The target was coenzyme PQQ synthesis protein D (PqqD): MQTTFSEALHSNRNRLIRRTKDAISTELDGETVILNIDTGIYSGLDQVGTTIWNTLAEPATFFNLKERIMADYEVSEQRCSDDLCAFLDELLKNRLITLDDGETA

The starting binder was a nanobody, numbered sequentially along its chain: QVQLQESGGGLVQAGGSLRLSCAASGNISSTASMGWYRQAPGKEREFVAAIYGPHMTSYADSVKGRFTISRDNAKNTVYLQMNSLKPEDTAVYYCASLDNNYWGQGTQVTVSS

Co-folded model of the target and the binder:
Amino acid sequence: MQTTFSEALHSNRNRLIRRTKDAISTELDGETVILNIDTGIYSGLDQVGTTIWNTLAEPATFFNLKERIMADYEVSEQRCSDDLCAFLDELLKNRLITLDDGETA
Amino acid sequence: QVQLQESGGGLVQAGGSLRLSCAASGNISSTASMGWYRQAPGKEREFVAAIYGPHMTSYADSVKGRFTISRDNAKNTVYLQMNSLKPEDTAVYYCASLDNNYWGQGTQVTVSS
């Protein structure tokens, strides 16, 4: 059982977010299909979700993801933060990303 | 409180199509996670498809490419478009509100060969 993304972010804002090793994906026409090979479940992402997923081709912090979204979309910082948290929480629940417990000091 | 009512089930020949509807009554968020599950006689209820907010959907391997989940927020309704139906798709299909664990009564889908 994983902690919600909001709870994890409050404990350490510099944690790295990464794709799970079980997730494989392909992009078609600006949208993404992800297969989690452990669960056998396919997930589809729209264009916004694809932008986030593509940024996670390398591990990233919440700040990195927010910067990327705001560079590509007209959105307030607060709206972006709220929507990004909700989306990342769904990815976490579906075992498509993990949060590193890595050392920060 | 939320009540979910499925409709659109029935008998169809293999290769055919059906569209299931799940009408929600009561206060349910337009971004609520909604899903479809199915249960064939003698089998466990299994996941079919889900819609999570505006950016993400999920499908079981057995239905990917054939089934499409969608939502019409104006009608407070979730749909499951089922194409290229196979006899193994025969089951009672249940709509669920995943965040709240509300379930519909189910609608029977029977696919004949």

Nothing was measured in a lab: every structure and outcome here was a computed prediction.

## Variant 1: positions 54, 56 and 57

Three CDR2 replacements, P to K at position 54, M to F at position 56 and T to N at position 57, seemed to hurt predicted binding. M56 had rested against the target's L45, L91 and N94, and the larger F56 also reached S43, F87, E90 and L96. Position 54 still grazed target D46, and 57 kept its backbone hydrogen bond to target G44. These contacts did not explain the loss, and the starting design remained the running best.

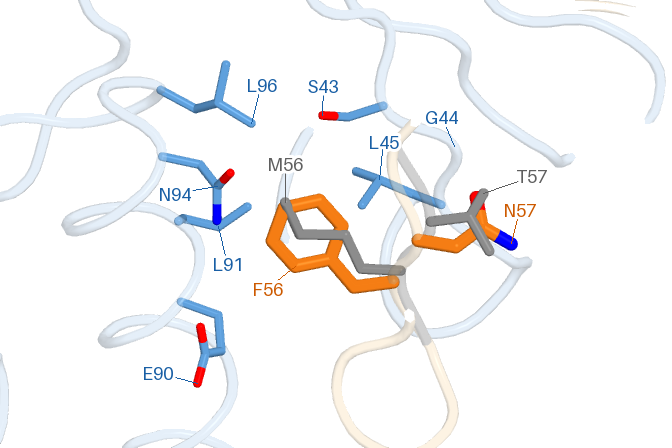
M to F at position 56 and T to N at position 57 (old side chains gray, new orange), with target residues including G44, L45 and L91 in blue. Here and below, any dashes link polar atoms that lie close in one sampled model; a bond that most other predictions lack is treated as absent in the text.

## Variant 2: positions 33, 52 and 58

With S to M at position 33 (CDR1), Y to K at position 52 and S to H at position 58 (both CDR2), the nanobody was predicted to bind far worse. Y52 had leaned on target E90 and N94, hydrogen bonding to the latter, while S58 had hydrogen bonded to target S43 and S33 had brushed E90. The variant could not be placed reliably, so its contacts were unknown.

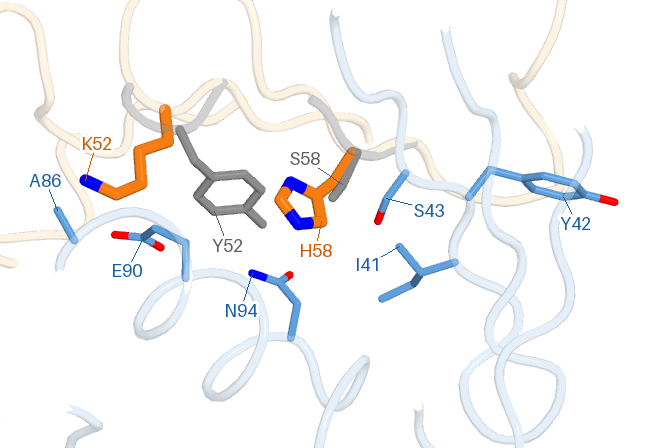
S to H at position 58 and Y to K at position 52, overlaid on the earlier pose near target S43, E90 and N94.

## Variant 3: positions 32, 54 and 58

For A to G at position 32 (CDR1), P to K at position 54 and S to A at position 58, predicted affinity was badly compromised. A32 had made no lasting contact, but alanine at 58 removed the hydroxyl that bonded to target S43. That loss may have mattered, though no dependable complex emerged to check.

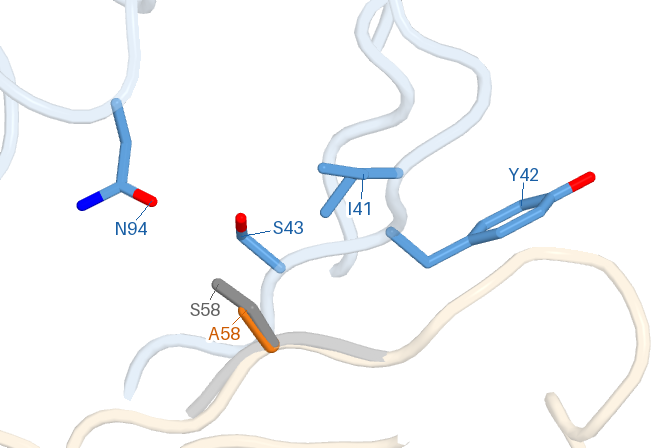
S to A at position 58, overlaid on the earlier pose near target I41 and S43.

## Variant 4: positions 33 and 59

The variant with S to P at position 33 and Y to K at position 59 (CDR2) was expected to lose much of its affinity. Yet P33 still brushed target E90, K59 preserved the backbone hydrogen bond to target Y42, and binder M56 gained contact with E90. The contacts offered no clear cause.

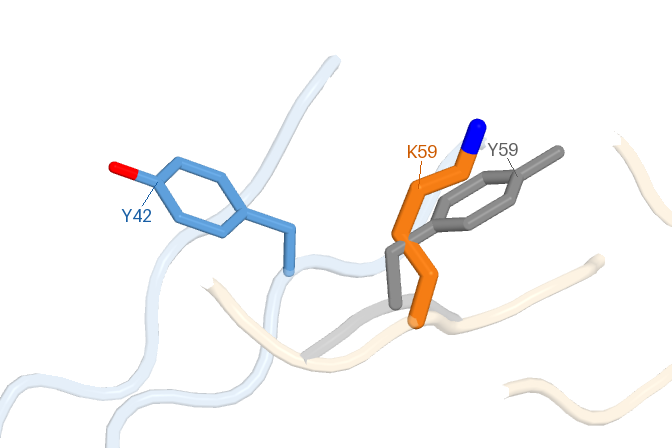
Y to K at position 59, beside target Y42.

## Variant 5: position 33

Changing S to G at position 33 seemed to hurt modelled binding severely. Serine had only skimmed target E90, yet glycine left the binder without a convincing placement. Glycine makes a backbone more flexible, so the cost may have lain in the loop's shape.

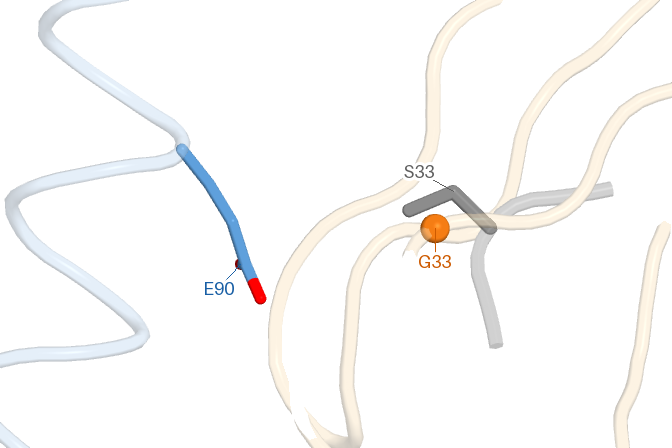
S to G at position 33, near target E90.

## Variant 6: positions 56 and 57

The variant carrying M to Q at position 56 and T to R at position 57 was predicted to bind much worse. No trustworthy arrangement was found. Polar glutamine plausibly suited the target's greasy L45 and L91 less well than methionine, although arginine could also have disturbed the backbone bond to target G44.

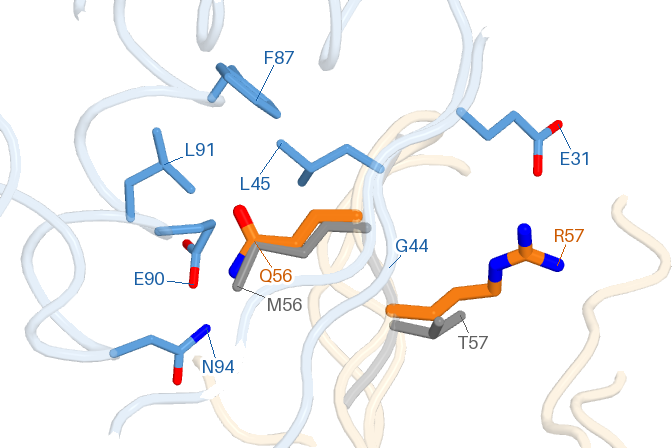
M to Q at position 56 and T to R at position 57, near target G44, L45 and L91.

## Variant 7: positions 52 and 55

Computed affinity fell sharply with Y to H at position 52 and H to T at position 55, both in CDR2. H55 had hydrogen bonded to target D46, through the backbone and by a further bond, and nestled against V48 and F87. Threonine probably could not span that site, but Y52 was gone too, and the new geometry was uncertain.

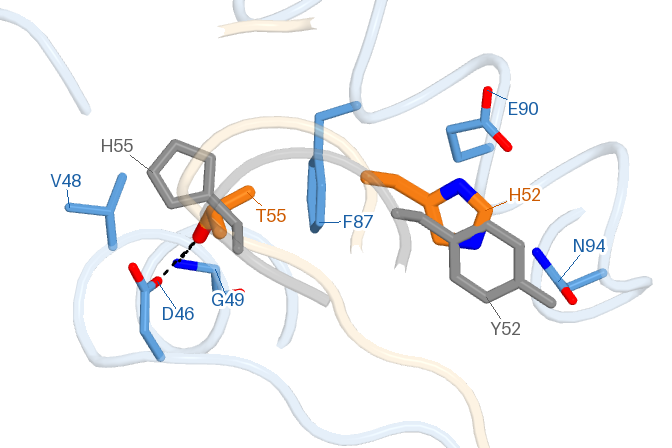
H to T at position 55 and Y to H at position 52, near target D46, F87 and E90.

## Variant 8: positions 52, 55 and 100

Together, Y to N at position 52, H to S at position 55 and N to D at position 100 (CDR3) were expected to cost a great deal of affinity. The binder found no clear seat on the target. Since N100 had made no consistent contact, losing the two interface rings was the likelier cause.

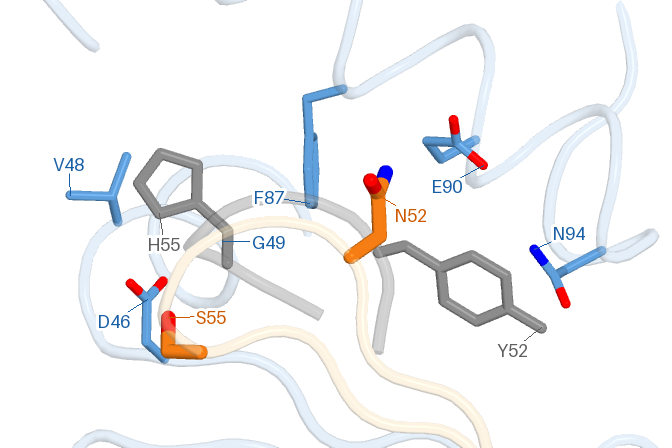
H to S at position 55 and Y to N at position 52, overlaid on the earlier pose near target D46, F87 and N94.

## Variant 9: position 52

The lone replacement of Y to I at position 52 seemed to damage predicted binding heavily. No reliable complex formed in the model. Isoleucine is hydrophobic but has neither ring nor hydroxyl, which suggested that greasiness alone was not enough against target E90 and N94.

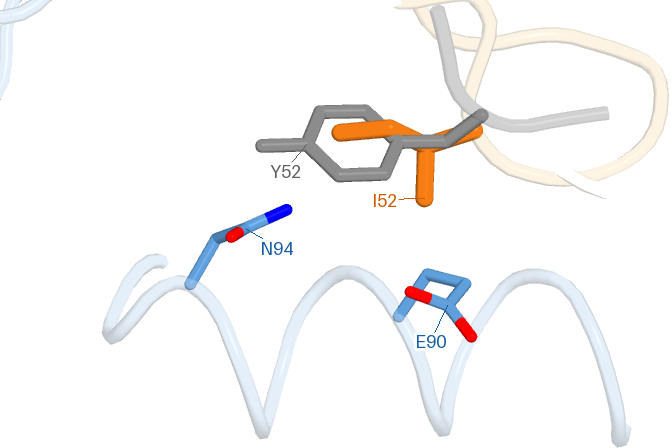
Y to I at position 52, beside target E90 and N94.

## Variant 10: position 58

With S to L at position 58, the nanobody was predicted to bind far more weakly. Leucine could not make serine's hydrogen bond to target S43 and may have been too bulky beside that strand. Its actual contacts stayed unresolved.

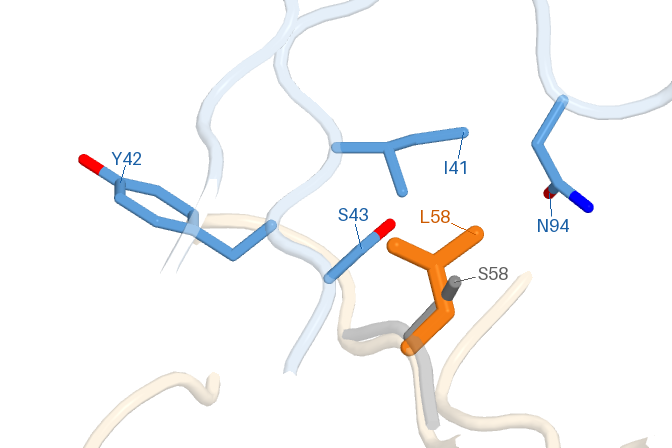
S to L at position 58, overlaid on the earlier pose near target I41, S43 and N94.

## Variant 11: positions 31 and 54

For T to Y at position 31 (CDR1) and P to K at position 54, modelled affinity was severely compromised. Neither residue at 31 held a contact. Where proline had grazed target D46, K54 formed a salt bridge with target D83 but approached the similarly charged R79. Binder M56 also traded target N94 for E90. Neither replacement could be singled out.

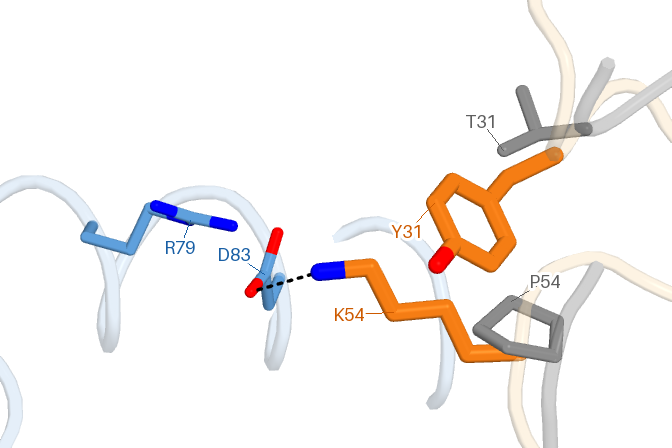
P to K at position 54 and T to Y at position 31, with target R79 and D83.

## Variant 12: position 52

The variant with Y to W at position 52 was expected to gain affinity, and it became the running best. W52 gave up the hydrogen bond to target N94 but still lay against E90 and N94. Binder M56 left N94 and picked up target S43 and E90. Set beside the isoleucine result, this suggested that a broad aromatic face mattered more on this target helix than tyrosine's hydroxyl.

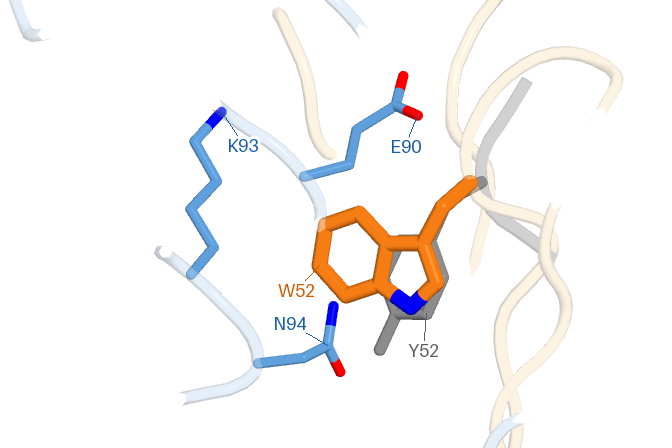
Y to W at position 52, beside target E90, K93 and N94.

## Variant 13: positions 54 and 58

Added to the W52 design, P to K at position 54 and S to T at position 58 seemed to help predicted binding, and both were carried forward. K54 again paired with target D83 while sitting near R79. S58 had by now hydrogen bonded to target S43 and N94, whereas T58, with its extra methyl group, pressed against I41 and S43. K54 had also appeared in losing variants and was never tried alone, so the credit could not be divided.

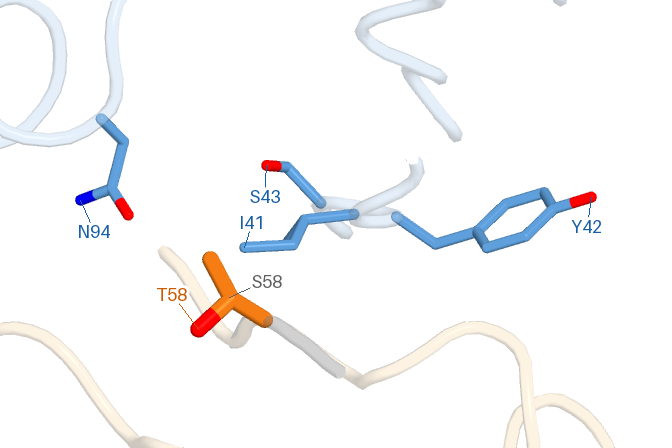
S to T at position 58, near target I41, S43 and N94.

## Variant 14: position 56

The variant with M to W at position 56 was predicted to bind far worse than the running best. Flexible methionine had fitted among target S43, L45, E90 and L91. Rigid tryptophan was probably too large for that space, and no credible docking remained.

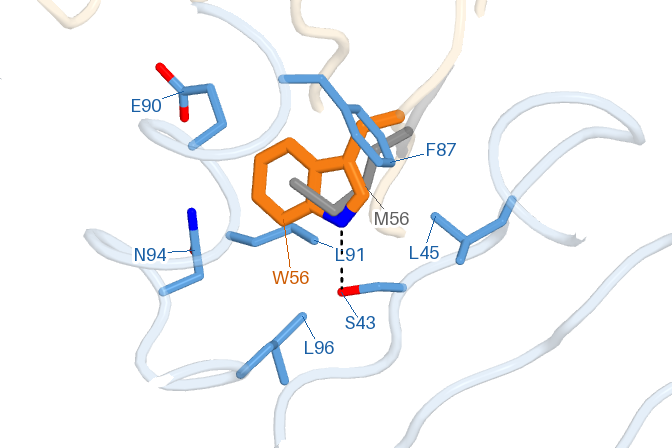
M to W at position 56, among target L45, F87, L91 and L96.

## Variant 15: positions 57 and 59

Computed affinity dropped steeply with T to A at position 57 and Y to A at position 59. The binder shifted, losing both backbone hydrogen bonds, to target G44 and Y42. Alanine can make such bonds, so the original side chains may have helped hold the binder's strand in shape.

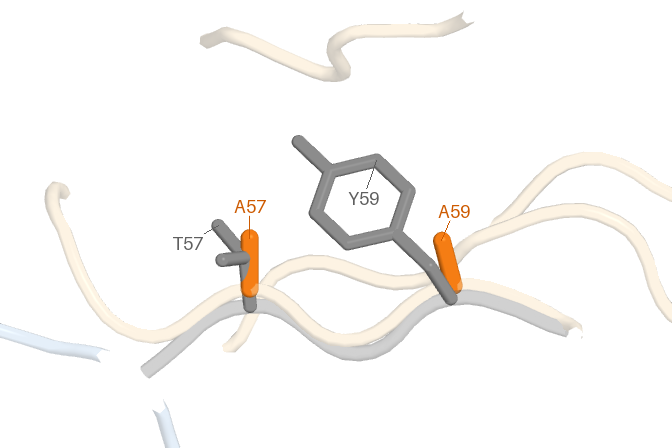
T to A at position 57 and Y to A at position 59, with the old binder overlaid on the new pose and no target residue close enough to draw.

## Variant 16: positions 52, 55 and 56

Combining W to D at position 52, H to Q at position 55 and M to H at position 56 was expected to bring a large loss of affinity. The complex was too uncertain to read. Aspartate may have been repelled by target E90, while the other replacements put contacts with target D46, F87 and L91 at risk.

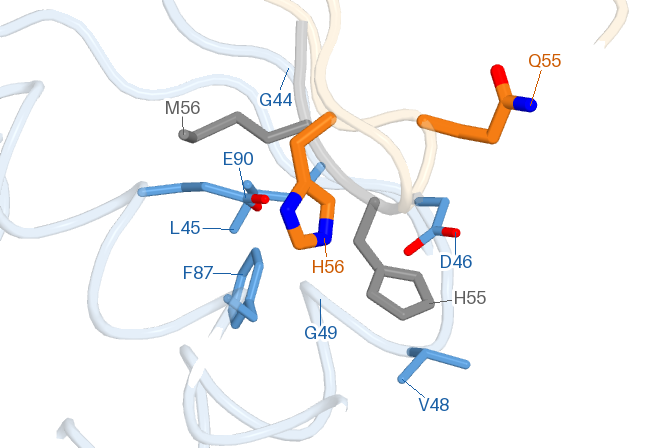
M to H at position 56 and H to Q at position 55, overlaid on the earlier pose near target L45, D46 and F87.

## Variant 17: positions 29, 32 and 59

Changing S to E at position 29, A to G at position 32 and Y to W at position 59 seemed to help modelled binding, giving a new running best. The CDR1 positions, 29 and 32, made no lasting contact before or after. W59 kept the backbone bond to target Y42 and spread across Y42, S43 and G44. Binder framework residues D61 and K64 gained hydrogen bonds to Y42, while T58 lost contact with target I41. The larger ring was a plausible source of the gain, but it was not tested alone.

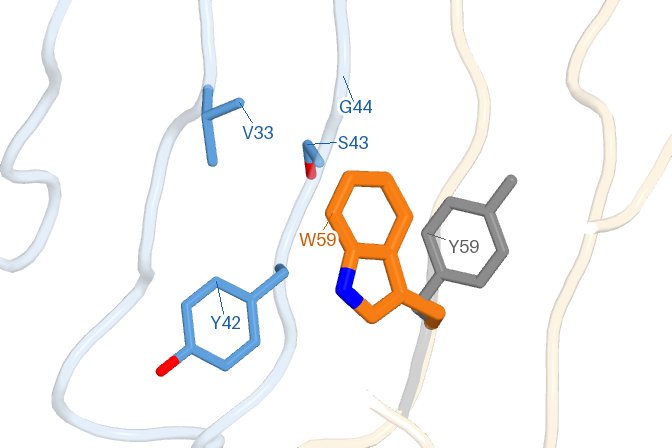
Y to W at position 59, beside target V33, Y42, S43 and G44.

## What the predictions favored

Variant 17 was the best overall and was predicted to bind far better than the start. It carried E29, G32, W52, K54, T58 and W59: QVQLQESGGGLVQAGGSLRLSCAASGNIESTGSMGWYRQAPGKEREFVAAIWGKHMTTWADSVKGRFTISRDNAKNTVYLQMNSLKPEDTAVYYCASLDNNYWGQGTQVTVSS

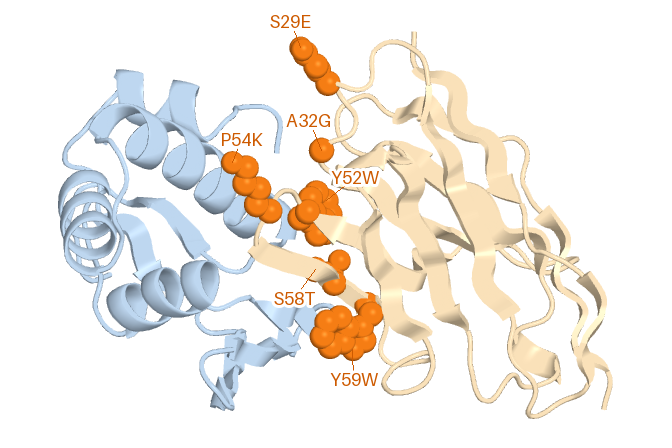
The final complex, with the target pale blue, the binder pale orange and side chains that differ from the start as orange spheres.

The predictions favored an interface carried by CDR2. Binder positions 55, 57 and 59 paired their backbones with target D46, G44 and Y42, supported by framework F47 on target I41 and by D61 and K64 on target Y42.

The preferred binder side chains were large aromatics at 52 and 59, flexible, hydrophobic methionine at 56, and small serine or threonine at 58. The best design also had histidine at 55, threonine at 57 and a lysine at 54 reaching target D83, though none of those positions was changed alone.

The clearest replacements to avoid were glycine at 33, isoleucine at 52, tryptophan at 56 and leucine at 58, each of which sharply lowered predicted affinity by itself. Polar replacements at 52 or 56, and alanines at 57 and 59, also fared poorly, but were seen only in combinations.